# Editing a minibinder against a bacterial DUF3303 domain-containing protein

Target sequence: MKYIISWTVPQSTFNAAVARFLETGGAPPKGVTMLGRWHGMDSRGFAVSESTDAKAMYEWVAQWADVLQLTVTPCVEDADAGAVMASLPRR

Starting binder: DRKLLDSQESNAENLQKSPMSREQKIMEFKILAVALQKAIKSPKQAPYKPEHEALYRKVKRILKELES

Backbone model:
Amino acid sequence: MKYIISWTVPQSTFNAAVARFLETGGAPPKGVTMLGRWHGMDSRGFAVSESTDAKAMYEWVAQWADVLQLTVTPCVEDADAGAVMASLPRR
Amino acid sequence: DRKLLDSQESNAENLQKSPMSREQKIMEFKILAVALQKAIKSPKQAPYKPEHEALYRKVKRILKELES
Repeated sequence: MKYIISWTVPQSTFNAAVARFLETGGAPPKGVTMLGRWHGMDSRGFAVSESTDAKAMYEWVAQWADVLQLTVTPCVEDADAGAVMASLPRR
Repeated sequence: DRKLLDSQESNAENLQKSPMSREQKIMEFKILAVALQKAIKSPKQAPYKPEHEALYRKVKRILKELES
């Protein structure tokens, strides 16, 4: 399953978040694959990940919850979304 | 414990397989290399220093290949 992760970096925890990022590389736990990461110029960040292990995804979120405000959105690919939308009753 | 080493090993493996662009992979491996240098010097990670050093050498080799 793919996840879209977004976060904000509060001013009060900015230095701690930076230090932890430099120490860990932002590496996800085993069982989570990061597909991309982008750092917004407005103290926000975004990542896409893939995992079959919801506990590992929760572990990643928990590792950063003290210094980041995170939102995690499980999602589907266009092919699956398209198949579902095509199957909807027209009336 | 070895959570940091496990995460960094997994990250390196996933990055090698990743469909990311060459430029993105270079950036991600550079970030990983910095974290590995810190882990090599960390007293908390001392029991895993040889493993961190081995991974660092692998990452530097990968970076040479990507940047050539």

All structures and outcomes here come from comparing computer predictions, not from measurements.

## The binder's two helices and the loop between them

Problem: Binder Gln8 grazes target Glu23, Thr24 and Ala27, while binder Asn14 hydrogen-bonds to target Thr33. What does Q8F/N14S do?

Solution: The prediction is essentially unchanged, so the starting binder remains the working design. Phe8 rests on target Thr24 and Ala27, and Ser14 touches target Thr33 without the hydrogen bond. Added packing may offset the lost bond.

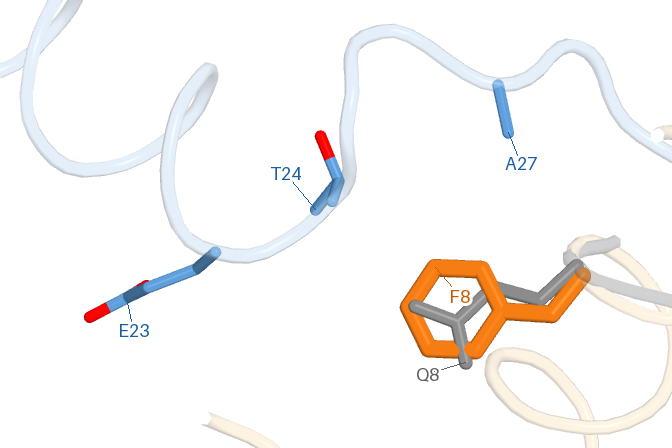
Q8F beside target Glu23, Thr24 and Ala27, with the old side chain gray, the new one orange and target residues blue. Dashes in these pictures mark polar contacts in a single prediction; the description keeps to bonds found in a majority of the models.

Problem: Met20, in the binder's loop, lies against target Leu35, and Ala35, in its second helix, against target Thr24. How does M20W/A35R fare?

Solution: It comes out far behind in the prediction. No reliable pose emerges, but both replacements are larger, so crowding is plausible.

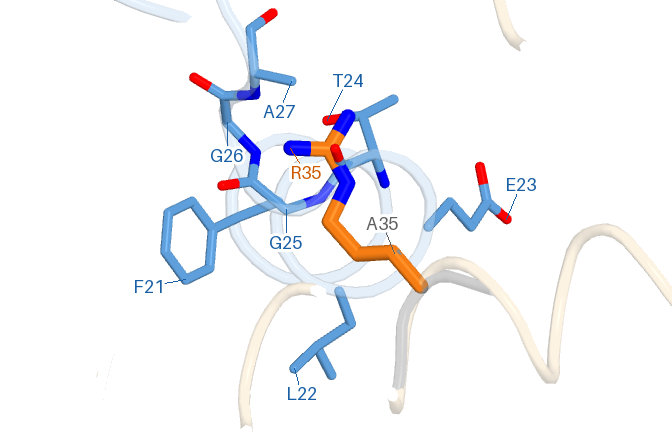
A35R overlaid on the earlier pose, with target residues Phe21 through Ala27.

Problem: Asn11, in the binder's first helix, contacts target Ala27, and Ile31, in its second, meets target Phe21 and Gly25. What follows from N11H/I31L?

Solution: The pair is predicted to stabilize the complex greatly and enters the working design. His11 reaches target Pro28 as well as Ala27, while Leu31 keeps isoleucine's partners. A flat ring may suit the proline, or leucine may fit the phenylalanine better; the trial cannot separate these effects.

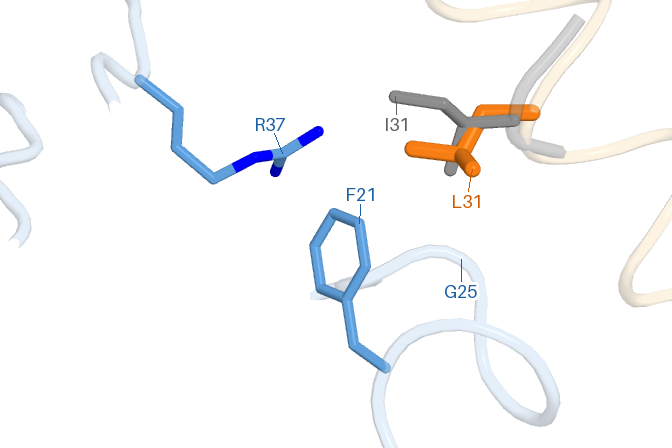
I31L with target Phe21, Gly25 and Arg37.

## Along the target's strand

Problem: Binder Glu28 forms a salt bridge with target Arg37, and binder Leu31 sits on target Phe21 and Gly25. What happens with E28Y/L31T?

Solution: Strong destabilization is predicted, and the binder's placement becomes uncertain. Tyrosine lacks the charge that complements arginine, and threonine offers less nonpolar surface, so either could be responsible.

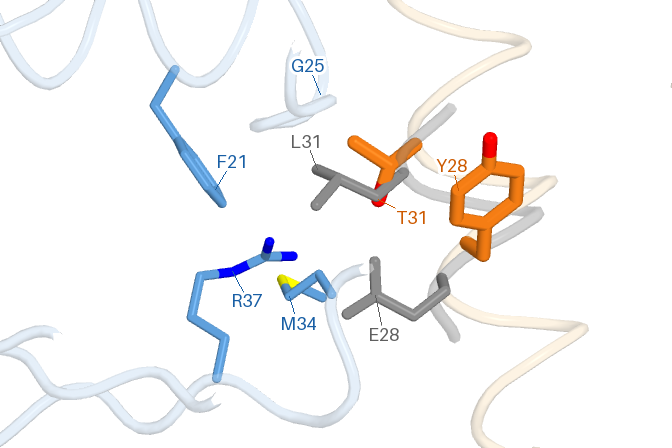
E28Y/L31T overlaid on the earlier pose, with target Phe21, Gly25, Met34 and Arg37.

Problem: Binder Asn14 now hydrogen-bonds to target Thr33 and the target's Val32 backbone, while binder Glu28 pairs with target Arg37. How does N14M/E28L compare?

Solution: This variant falls far behind in the prediction, with no dependable pose. Nonpolar side chains cannot make those polar links, which probably explains the loss.

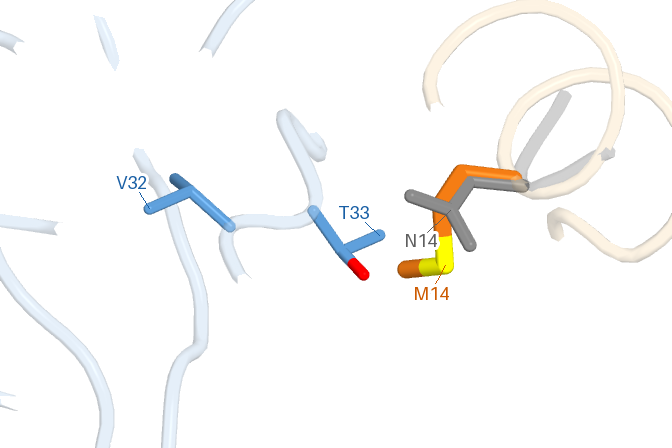
N14M overlaid on the earlier pose, with target Val32 and Thr33.

Problem: Binder Ser10 touches target Lys30, and binder Met20 lies across target Met34 and Leu35. What is the effect of S10T/M20L?

Solution: The edits are predicted to destabilize the complex severely, leaving no trustworthy contacts to explain why. Both add branching, which these sites may accommodate poorly.

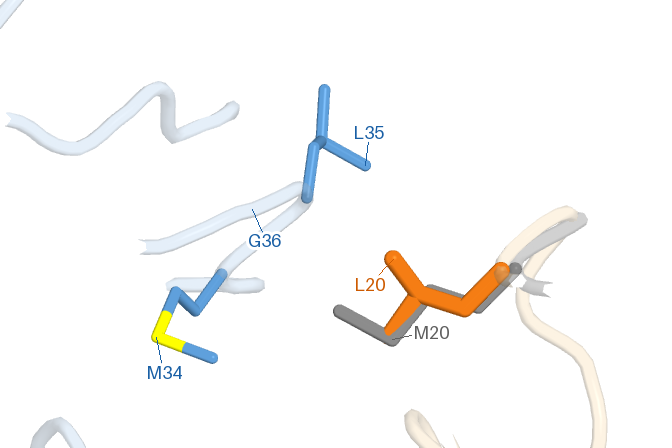
M20L with target Met34, Leu35 and Gly36.

## The first helix and the target's proline loop

Problem: Binder Gln8 skims target Glu23, Thr24 and Ala27, and binder His11 rests on target Ala27 and Pro28. Where does Q8K/H11F land?

Solution: It lands far behind in the prediction. Lys8 remains peripheral, Phe11 adds target Met34, and binder Ala35 gains target Glu23. However, binder Leu4 leaves target Thr24, and binder Asn14 loses its bond to the target's Val32 backbone. The edits may shift the helix at a cost that outweighs the added packing.

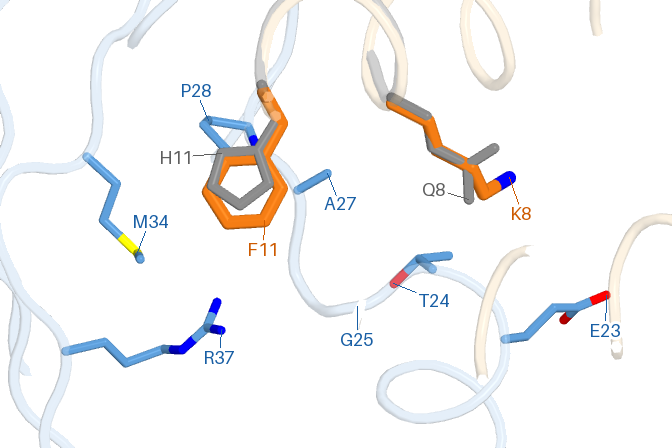
Q8K/H11F with target Glu23, Thr24, Ala27, Pro28 and Met34.

Problem: Binder Ser7 brushes the target loop from Ala27 to Lys30, where binder His11 meets Ala27 and Pro28. What does S7A/H11D change?

Solution: A large destabilization is predicted. Ala7 touches as lightly as serine, but Asp11 loses target Pro28. Binder Asn14 also loses its bond to target Val32, and binder Met20 its contact with target Met34. A short, charged side chain probably suits this nonpolar patch poorly.

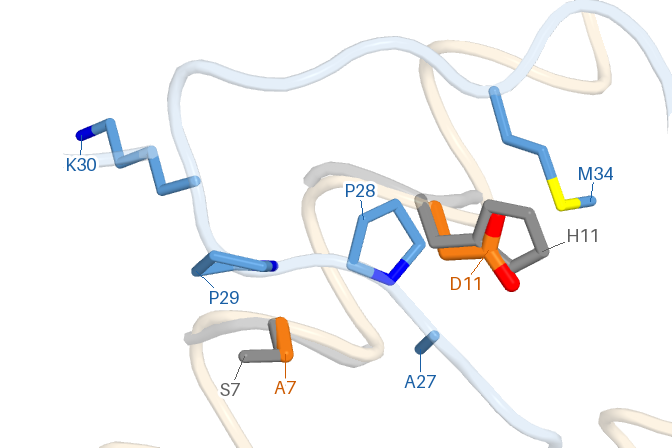
S7A/H11D with target Ala27, Pro28, Pro29, Lys30 and Met34.

Problem: Binder Ser7 only skirts target Ala27 through Lys30, as binder Gln8 does target Glu23, Thr24 and Ala27. What comes of S7W/Q8L?

Solution: It comes out ahead in the prediction and becomes the working design. Trp7 spreads over target Pro28, Pro29, Glu59 and Gln63, while Leu8 grazes target Thr24 and Ala27. Binder Leu31 loses target Gly25. Extra nonpolar surface from either edit could account for the gain.

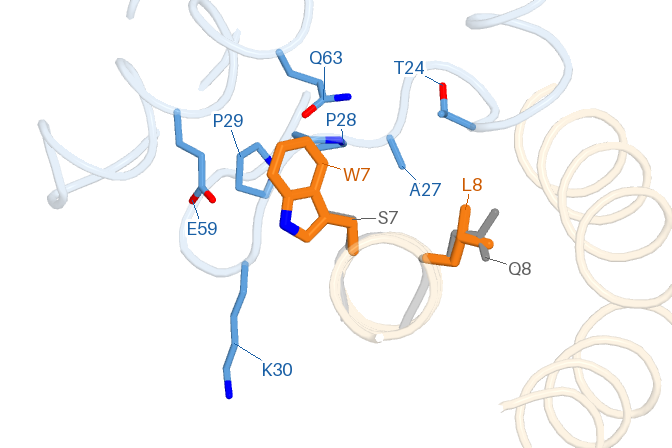
S7W/Q8L with target Thr24, Ala27, Pro28, Pro29, Glu59 and Gln63.

## Between target Thr24 and the strand

Problem: Binder Leu4 leans on target Thr24, while binder Asn14 touches target Thr33 and bonds to the target's Val32 backbone. How does L4K/N14I do?

Solution: The prediction puts it far behind and cannot place the binder reliably. Isoleucine's side chain cannot hydrogen-bond, and lysine brings charge to a packing contact; both may contribute.

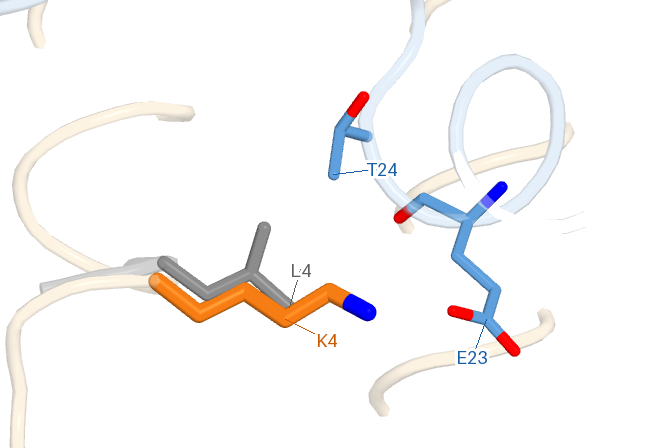
L4K overlaid on the earlier pose, with target Glu23 and Thr24.

Problem: Binder Glu28 pairs with target Arg37, and binder Ala35 sits against target Thr24. What results from E28D/A35L?

Solution: These edits are predicted to destabilize the complex sharply, and the pose is unresolved. Aspartate keeps the charge but may not reach the arginine, while leucine may need more room than is available.

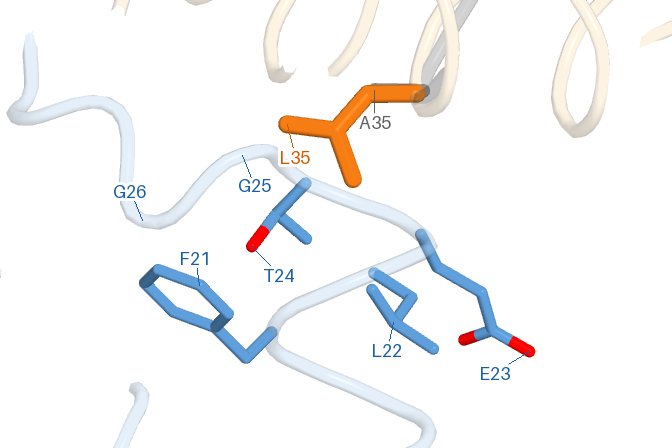
A35L overlaid on the earlier pose, with target residues Phe21 through Gly26.

Problem: Binder Met20 covers target Met34 and Leu35, and binder Glu28 bridges to target Arg37. What about M20F/E28Q?

Solution: It trails far behind in the prediction, without a credible arrangement of the chains. Glutamine keeps glutamate's length but loses its charge, and a rigid ring may follow the strand less well than flexible methionine.

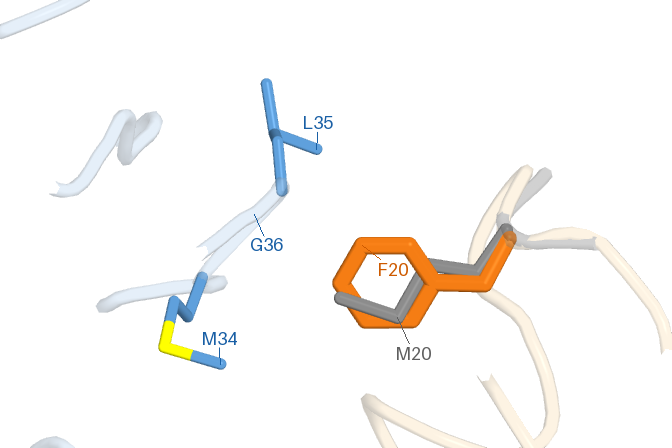
M20F overlaid on the earlier pose, with target Met34, Leu35 and Gly36.

Problem: Binder His11 now contacts target Ala27, Pro28 and Met34, while binder Ala35 meets target Thr24. How does the complex respond to H11Y/A35K?

Solution: The complex is predicted to be heavily destabilized. Its geometry is too uncertain to read, though either larger side chain could overfill its site.

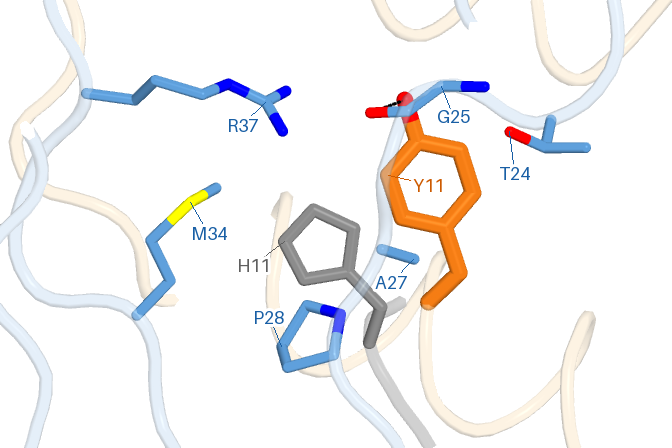
H11Y with target Thr24, Ala27, Pro28, Met34 and Arg37.

Problem: Binder Asn14 bonds to the target's Val32 backbone and touches its Thr33, and binder Ala35 abuts target Thr24. What does N14L/A35N bring?

Solution: The variant ends far behind in the prediction, with no settled pose. Leucine resembles asparagine in size but lacks its hydrogen-bonding amide, and Asn35 may be too large or polar for its site.

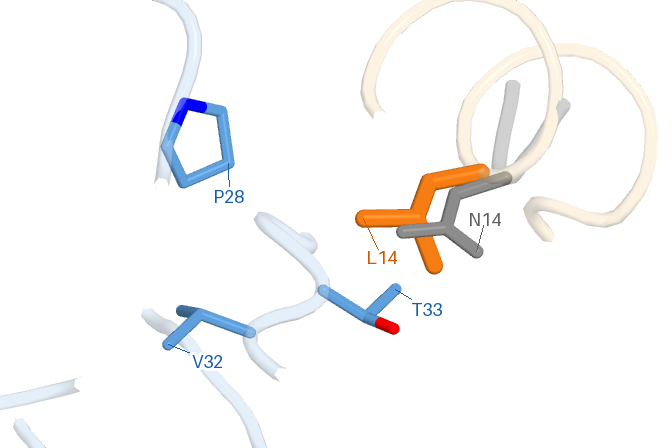
N14L overlaid on the earlier pose, with target Pro28, Val32 and Thr33.

## Around the target's prolines and Phe21

Problem: Binder His11 lies against target Ala27, Pro28 and Met34, and binder Leu31 against target Phe21. How does H11I/L31F turn out?

Solution: It is predicted to destabilize the complex greatly, and the docking is doubtful. Branched isoleucine may be a poor substitute for a flat ring, and Phe31 may crowd the target's phenylalanine.

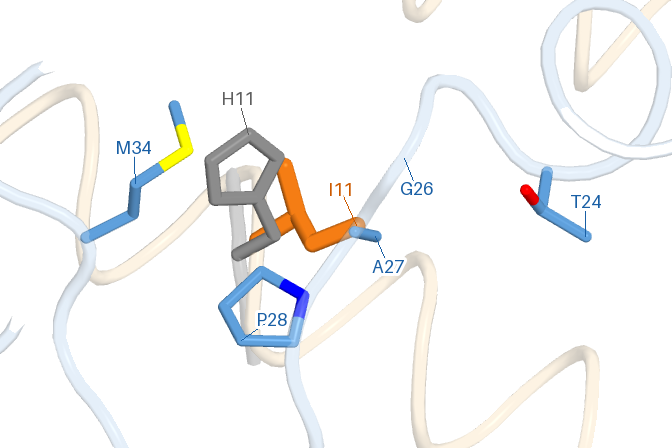
H11I overlaid on the earlier pose, with target Thr24, Gly26, Ala27, Pro28 and Met34.

Problem: Binder Trp7 covers target Pro28, Pro29, Glu59 and Gln63, while Met27, in the binder's second helix, has no consistent target contact. What does W7S/M27A do?

Solution: The pair comes out ahead in the prediction and is kept. Ser7 again just brushes target Ala27 through Lys30, Ala27 of the binder finds no steady partner, and binder Asn14 loses its bond to target Val32. These contacts do not explain the gain. Alanine may favor the binder's helix, but neither edit is tested alone.

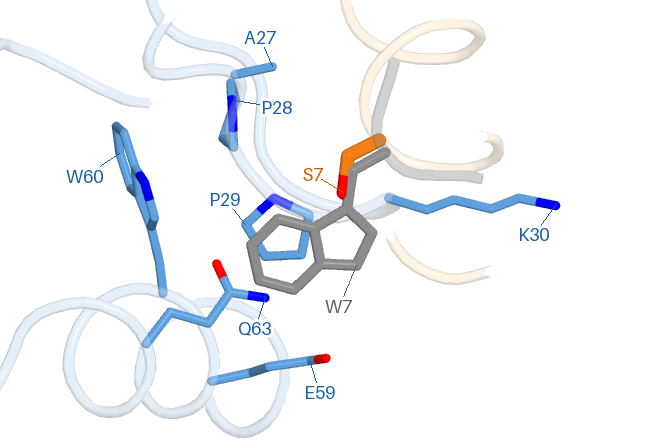
W7S with target Pro28, Pro29, Lys30, Glu59 and Gln63.

## The whole interface

This last working design is the best overall. It carries Q8L/N11H/M27A/I31L and comes out far ahead of the start in the prediction, with a confidently modelled interface.

Final binder: DRKLLDSLESHAENLQKSPMSREQKIAEFKLLAVALQKAIKSPKQAPYKPEHEALYRKVKRILKELES

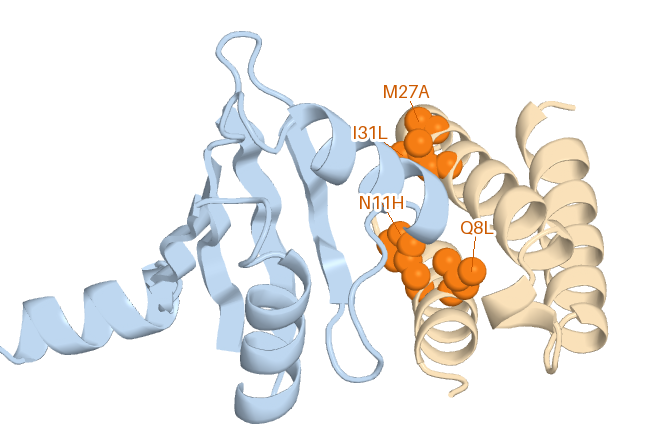
The final complex, with the target pale blue, the binder pale orange and side chains that differ from the start as orange spheres.

The predictions favor histidine at binder position 11, against target Ala27, Pro28 and Met34, together with leucine at 31, against target Phe21. Along the target's strand they favor keeping three binder residues: Asn14 for a hydrogen bond to Thr33, flexible Met20 over Met34 and Leu35, and Glu28 for a salt bridge to Arg37. Small Ala35 and nonpolar Leu4 of the binder meet target Thr24. In the final model, binder Lys3 also pairs with target Glu59, binder Ser10 touches target Lys30, and binder Lys38 rests on target Leu22 and Glu23.

Because the edits come in pairs, warnings about single binder positions are inferences. The predictions disfavor variants that enlarge Ala35, make position 14 nonpolar, or replace His11, Met20 or Glu28, as well as those with threonine or phenylalanine at 31. A bulky residue at position 7 appears dispensable: this target seems to reward close fit and well-placed polar partners more than extra contact.